Scientist: The target is a DUF4920 domain-containing protein from Ferrimonadaceae: MKRLSHLLLSLLLISTTTWAGSAMTFGSGIDASTTVPLATLMASPDDFVGKTVTIEGEITAVCQKRGCWMTLASDPAYPDLRVKVKDGVMEFPVSAKGQRALATGTLQKMSWNLEQTRAFYAHQAEEQGTEFDPATITEPRVMYQLSPTGVEILAQ

The starting design is an 86-residue minibinder: QEESGSEYTEERFEEFLEASKTAFLVIYMEDGVSEEKVKKFLEENEEEFREFMEKQYKKYSGLSDTAIFYKSKDKFNNRFGERIKQ

Here is the predicted structure of the unmutated complex.
């Protein structure tokens, strides 16, 4: 008599379900093909000026007036990167501070004289409701800023 | 002595006006307008801009120069913003 003994080995593949959280998207989307690590960009920003890049970082500040800029954390050795749009083009929520964001855009360089540097920090302080003394700025500054075409704020 | 020193003076207004030009230059440069283009606009429209800012300065007398500027910013952008970008 033939006996068929089948030990049915069920390979249970446990699929990890990733939640598609409430991601916020702005503009025309993210171009992953232009991805550059934010620390790499901020280590040599002149190499990226005028180029389209995609970067990722933690949101460290958002403009409290109109949400038209945010800052992304880079390496502690480098300043945070400012991501700025024209007023009314994108409005980043202040509540997004601490979340991660992706941004695709063009890196700008602004080389400002002393008076322009002071005016910039006075304007930024007003937008954040903070105090600023122009006399603390004693030298002209160069600033780098991403002009985004697309931003995605990731849910966590 | 003709005037009290407690209100508007031409010298105080001129200081406010020059600081305001620098602040608007920075604002529009952050939006990607060239420094040259903003300066050219302000030069070509100097009387209109001056009259606009003088009206705001007198309207909000008693506020700091910074407060007057930021109360004027939206109104300025509505009147001049598209024209500067052309």

Where do they meet?

Colleague: The binder's first helix lies against a target helix bearing Gln116, Ala119, Phe120 and His123, and reaches strands bearing Arg82, Lys84, Trp112 and Gln145. Its third helix meets target His123, Glu126 and Arg66. All structures and changes in binding here are computed, with none confirmed by measurement.

Scientist: The first step is p.Glu35His, in binder helix 2, where the glutamate hydrogen-bonds to target Gln116. What happens?

Colleague: It is a far poorer predicted binder, with no reliable placement on the target. Losing that bond or the negative charge may matter. The start remains the incumbent, the best design so far and the basis for the next mutation.

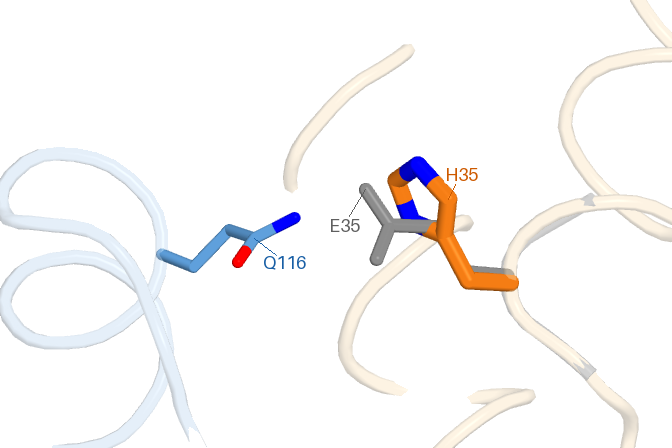
Binder p.Glu35His beside target Gln116, overlaid on the earlier pose, with the old side chain gray, the new orange and the target blue. These views use one predicted model apiece and draw its polar contacts as dashes; the text goes by what most predictions agree on, which may be fewer bonds.

Scientist: Binder Asp31, in helix 1, forms a salt bridge with target Lys84, touches Lys86 and lies near Asp87. What about p.Asp31Glu?

Colleague: The prediction is about level, so aspartate stays. Glutamate keeps the other neighbours but loses the bridge, which suggests that bridge is dispensable.

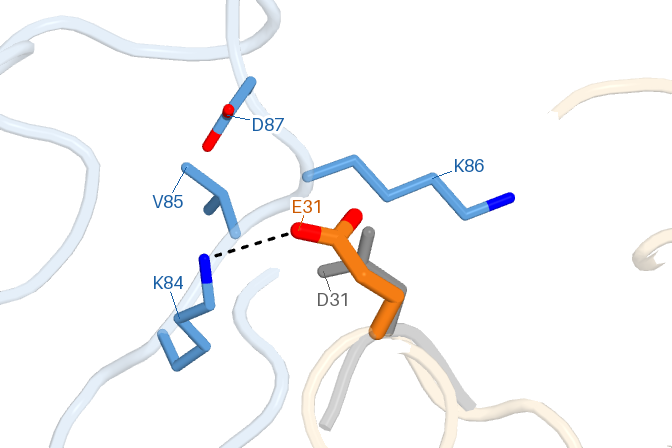
Binder p.Asp31Glu with target Lys84, Lys86 and Asp87.

Scientist: In the same helix, Glu30 pairs with target Arg82, rests against Trp112 and Phe120, hydrogen-bonds to His123 and has a backbone hydrogen bond with Gln145. How does p.Glu30Gln fare?

Colleague: It comes out far behind in the prediction. Glutamine only leans on target Phe120 and His123. It probably gives up the charge pairing while remaining too polar for the aromatic patch.

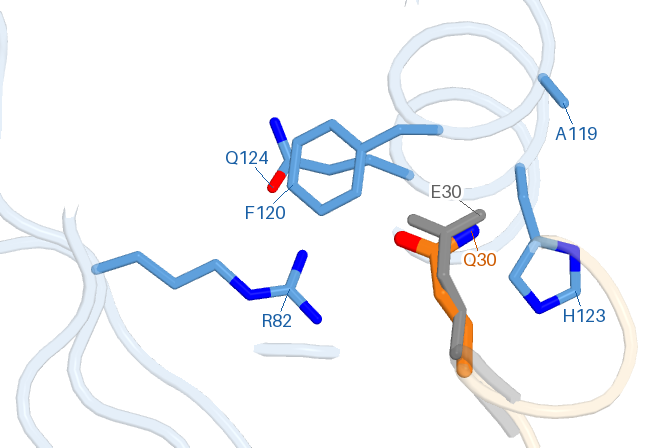
Binder p.Glu30Gln near target Arg82, Phe120 and His123, with the old binder overlaid on the new pose.

Scientist: And reversing that glutamate's charge, with p.Glu30Arg?

Colleague: That gives a much poorer predicted binder, without a dependable pose. Repulsion from target Arg82 is a plausible cause.

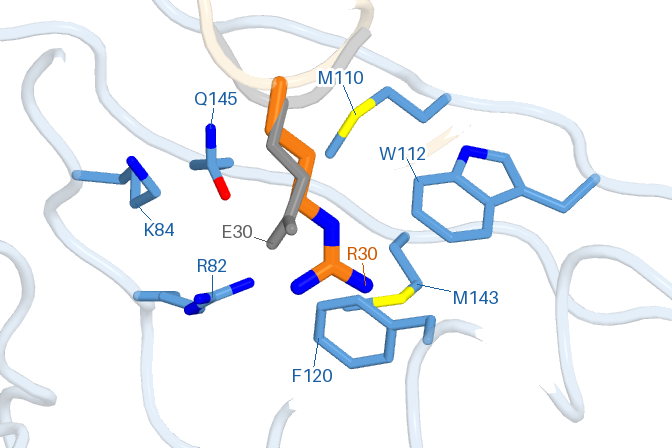
Binder p.Glu30Arg overlaid on the earlier pose, near target Arg82, Trp112 and Phe120.

Scientist: What does p.Glu30Met do among those same neighbours?

Colleague: It comes out ahead in the prediction and becomes the incumbent. Methionine lies against target Trp112, Phe120 and His123 and keeps the backbone bond with Gln145. The salt bridge goes, as do the hydrogen bonds to target His123 from this position and binder Lys73. A flexible, nonpolar chain seems to suit the aromatic rings well enough to outweigh those losses.

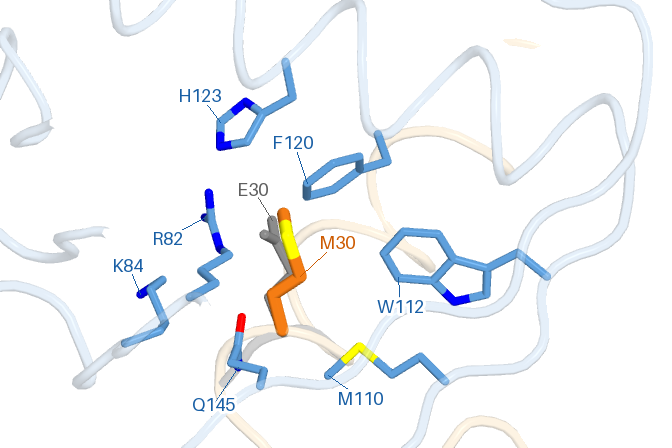
Binder p.Glu30Met with target Arg82, Trp112, Phe120 and His123.

Scientist: Binder Gly32, in a loop, just grazes target Gln108. What comes of p.Gly32Ser?

Colleague: Predicted binding hardly moves, and the mutation is dropped. Serine hydrogen-bonds to target Gln108 and Ser147, perhaps only replacing bonds to water.

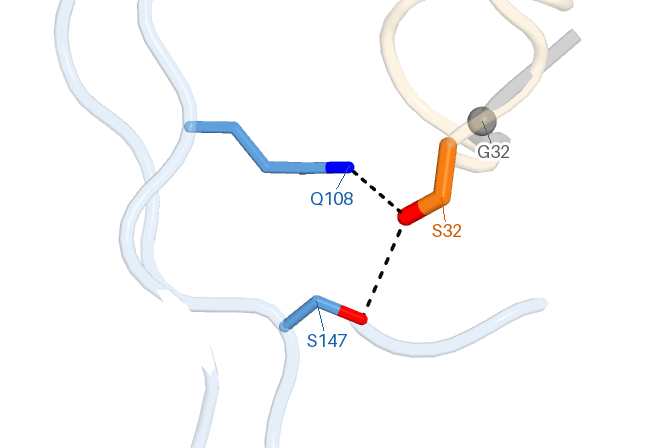
Binder p.Gly32Ser with target Gln108 and Ser147.

Scientist: In binder helix 1, Val26 sits against target Trp112, Gln116 and Phe120. How about p.Val26Arg?

Colleague: The prediction puts it far behind the incumbent and yields no trustworthy pose. A long, charged side chain probably fits badly against those rings.

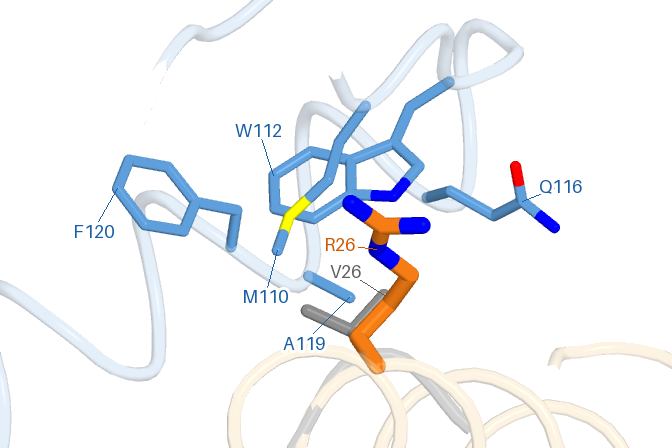
Binder p.Val26Arg overlaid on the earlier pose, near target Trp112, Gln116 and Phe120.

Scientist: Binder Tyr70, in helix 3, rests on target His123 and Glu126. What does p.Tyr70Phe change?

Colleague: It roughly ties in the prediction, so tyrosine stays. Phenylalanine keeps those contacts, and binder Lys73 gains a salt bridge to target Glu126. The hydroxyl appears unnecessary.

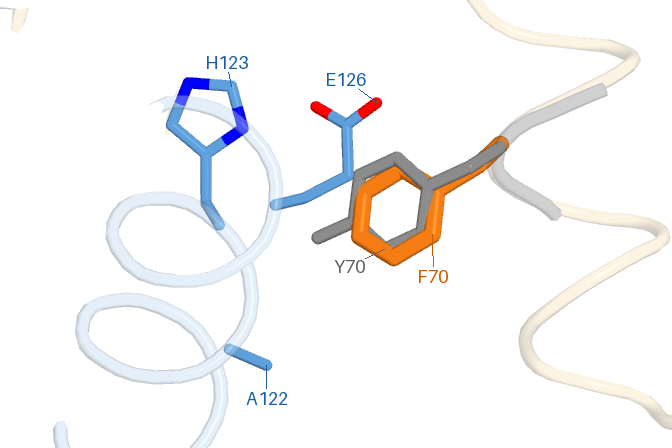
Binder p.Tyr70Phe with target Ala122, His123 and Glu126.

Scientist: Suppose p.Tyr70Phe comes with p.Arg12Asn and p.Phe24Ile in helix 1 and p.Glu43Lys in helix 2, three positions without lasting target contact?

Colleague: The set is about even in the prediction and is not kept. Those three still make no stable contact, while binder Phe70 also reaches target Ala122, to no evident benefit.

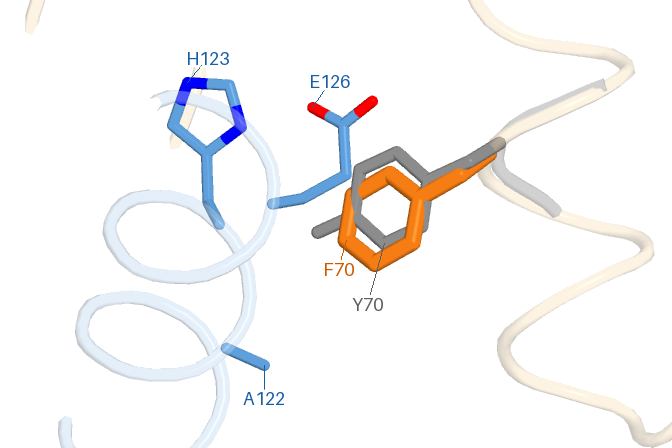
Binder p.Tyr70Phe, from the combined step, with target Ala122, His123 and Glu126.

Scientist: Binder Met29, in helix 1, touches target Trp112. What follows from p.Met29Arg?

Colleague: A far poorer predicted binder, which cannot be placed with confidence. The likely trouble is trading nonpolar cover for a charge beside the tryptophan.

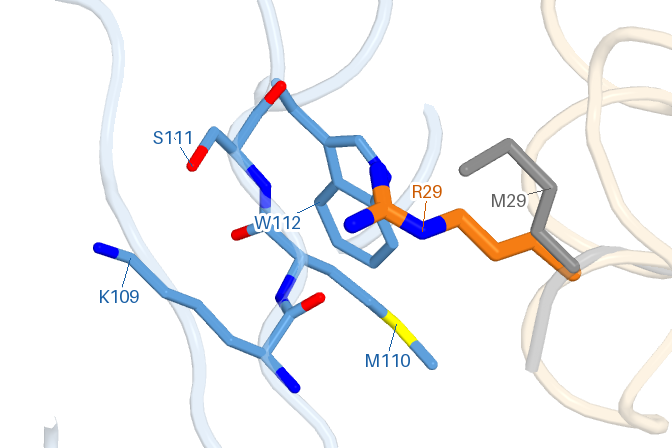
Binder p.Met29Arg overlaid on the earlier pose, near target Met110 and Trp112.

Scientist: Take p.Val26Leu, p.Ile27Ala, p.Met30Leu and p.Tyr70Lys together. Binder Val26 and Met30 cover target Trp112 and Phe120, while binder Ile27 and Tyr70 touch target His123. What then?

Colleague: The variant comes out far behind in the prediction, its pose uncertain. Reshaping so much of the contact face may spoil the fit, but no single mutation can be blamed.

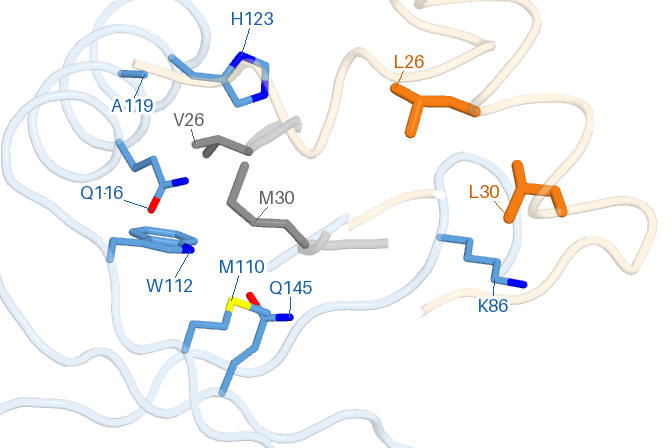
Binder p.Met30Leu and p.Val26Leu overlaid on the earlier pose, near target Met110, Trp112, Gln116 and His123.

Scientist: What about p.Ile27Thr alone, at that helix 1 contact with target His123?

Colleague: It draws level in the prediction, leaving the incumbent in place. Threonine has no persistent contact, and binder Met30 loses target His123. Binder Thr66 now meets target Ala122, and binder Tyr70 meets target Lys65 and Glu127, which may compensate.

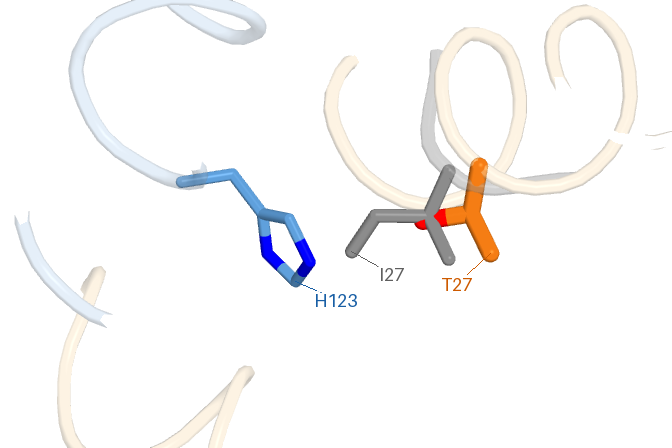
Binder p.Ile27Thr with target His123.

Scientist: Binder Asp74, in helix 3, forms a salt bridge with target Arg66. How does p.Asp74Lys do?

Colleague: It is neither a better nor a poorer predicted binder, and aspartate stays. Lysine finds no steady partner, so the bridge probably contributes little, as is common for charge pairs exposed to water.

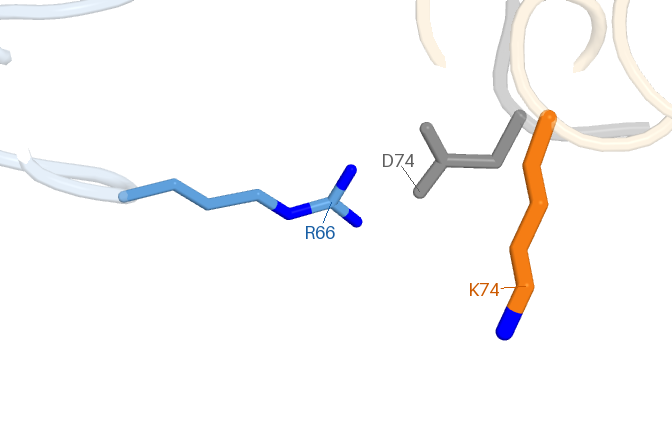
Binder p.Asp74Lys with target Arg66.

Scientist: And p.Ile27Val, shortening the side chain that touches target His123?

Colleague: The prediction is essentially unchanged, so isoleucine remains. Valine still reaches the histidine. Binder Thr66 gains contact with target Ala122 and Glu126, while binder Lys85 nears the like-charged target Lys86. Position 27 seems tolerant of smaller branched residues.

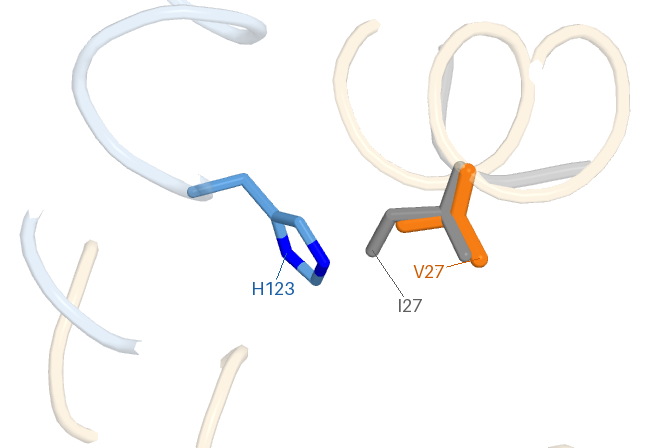
Binder p.Ile27Val with target His123.

Scientist: Binder Ala23, in helix 1, only brushes target Ala119. What happens with p.Ala23Met?

Colleague: This is a better predicted binder and the new incumbent. Methionine settles against target Ala119 and His123, apparently filling space that alanine leaves open.

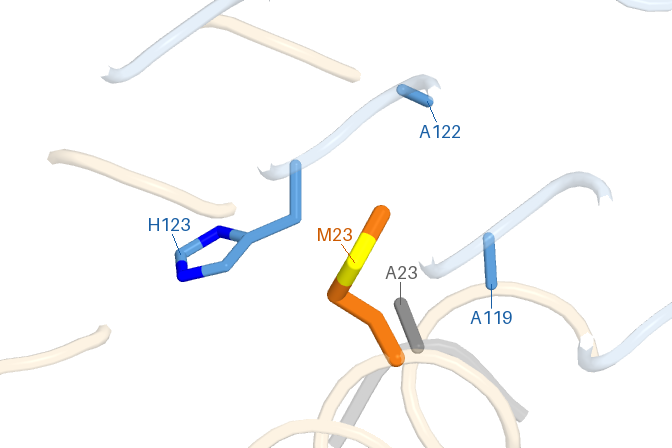
Binder p.Ala23Met with target Ala119, Ala122 and His123.

Scientist: The next step combines p.Gly32Glu, p.Leu42Phe, p.Tyr70Phe and p.Asn77His. Binder Gly32 grazes target Gln108, and binder Tyr70 touches target Glu126 and His123, here hydrogen-bonding to the latter. Leu42 and Asn77, in binder helices 2 and 3, have no regular target partner. How does it compare?

Colleague: It comes out ahead in the prediction, and all four mutations carry forward. Binder Glu32 lies against target Lys86 and Gln108 and hydrogen-bonds to Ser147. Binder Phe70 touches target Ala122, His123 and Glu126, while the other two new residues make no lasting contact.

Elsewhere, binder Met30 gains target Arg82 and Met110, and binder Asp31 bonds to the backbone of target Asp87. Binder Leu25 and Met29 lose target Gln116 and Met110, respectively. Since p.Tyr70Phe alone is neutral in an earlier design, Glu32 is a plausible contributor, but no variant isolates it.

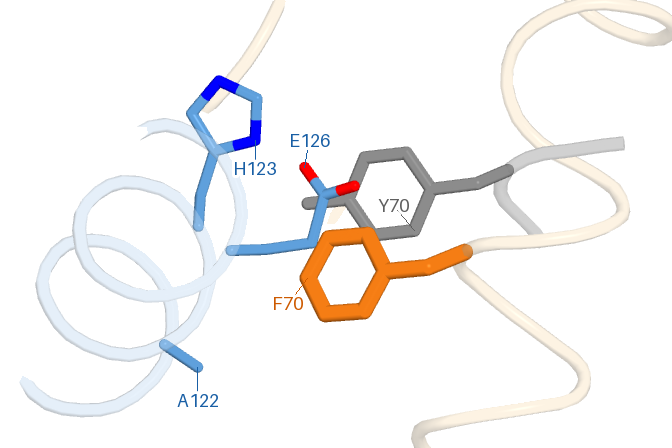
Binder p.Tyr70Phe, from this combination, with target Ala122, His123 and Glu126.

Scientist: Binder Thr22, in helix 1, lies against target Glu115 and Gln116. What about p.Thr22Val?

Colleague: The two are about equal in the prediction, and threonine stays. Valine keeps those contacts, though binder Met23 loses target His123. Shape may count for more than the hydroxyl here.

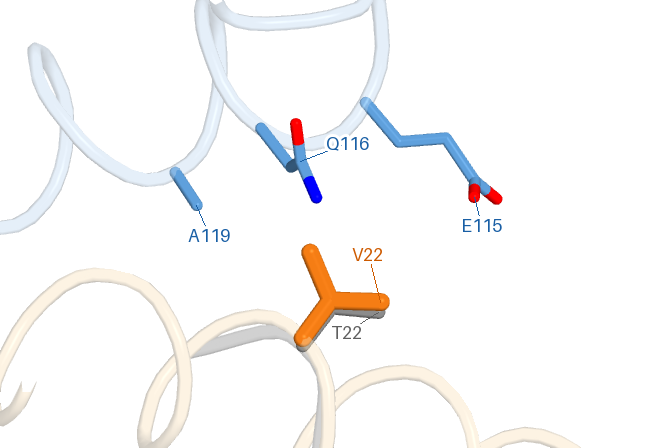
Binder p.Thr22Val with target Glu115, Gln116 and Ala119.

Scientist: Binder Met30 now touches target Arg82, Met110, Trp112 and Phe120, with its backbone bond to Gln145. How does p.Met30Asn fare?

Colleague: It is a poorer predicted binder, so methionine stays. Asparagine hydrogen-bonds to target Arg82 and Gln145 but gives up the nonpolar packing, and binder Met23 loses target His123. The polar bonds apparently cannot repay that loss.

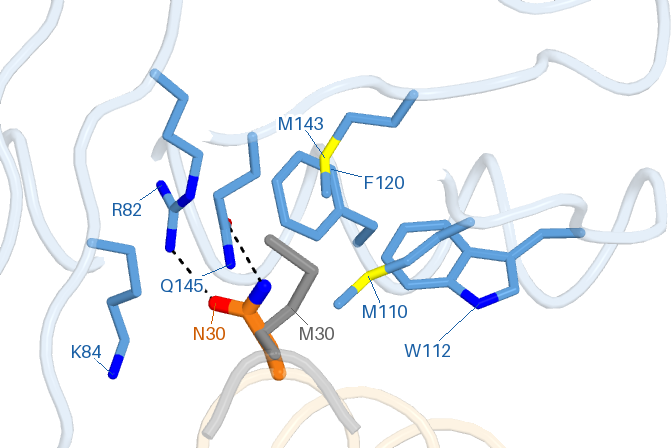
Binder p.Met30Asn with target Arg82, Met110, Trp112, Phe120 and Gln145.

Scientist: Which design is best overall?

Colleague: The incumbent carrying p.Ala23Met, p.Glu30Met, p.Gly32Glu, p.Leu42Phe, p.Tyr70Phe and p.Asn77His. It is a far better predicted binder than the start, with a confidently modelled interface. Its sequence is: QEESGSEYTEERFEEFLEASKTMFLVIYMMDEVSEEKVKKFFEENEEEFREFMEKQYKKYSGLSDTAIFFKSKDKFHNRFGERIKQ

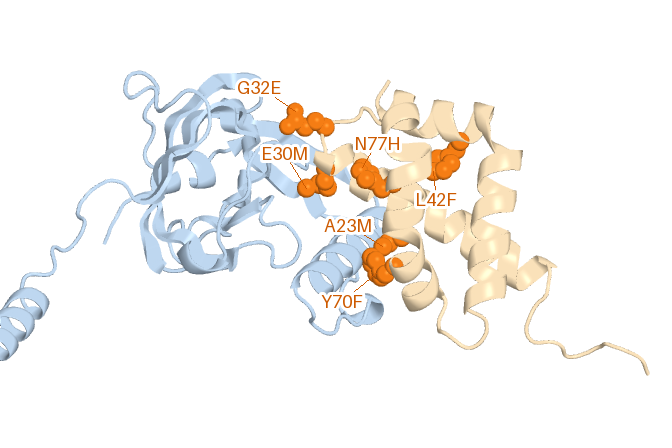
The final complex, with the target pale blue, the binder pale orange and side chains that differ from the start as orange spheres.

Scientist: So what does this target want from a binder?

Colleague: The predictions favor a nonpolar face on binder helix 1: methionine at 30 and valine at 26 against target Trp112 and Phe120, and methionine at 23 reaching target Ala119 and His123. Around that core, binder position 70 takes tyrosine or phenylalanine, and 22 and 27 accept small branched residues. Glutamate at 32 is favored only as part of a combination. The salt bridges from binder Asp31 and Asp74 appear optional.

The predictions disfavor arginine at binder positions 26, 29 and 30, the polar amides glutamine and asparagine at 30, and histidine in place of Glu35. Above all, they favor keeping the target's aromatic patch covered by nonpolar side chains that fit it.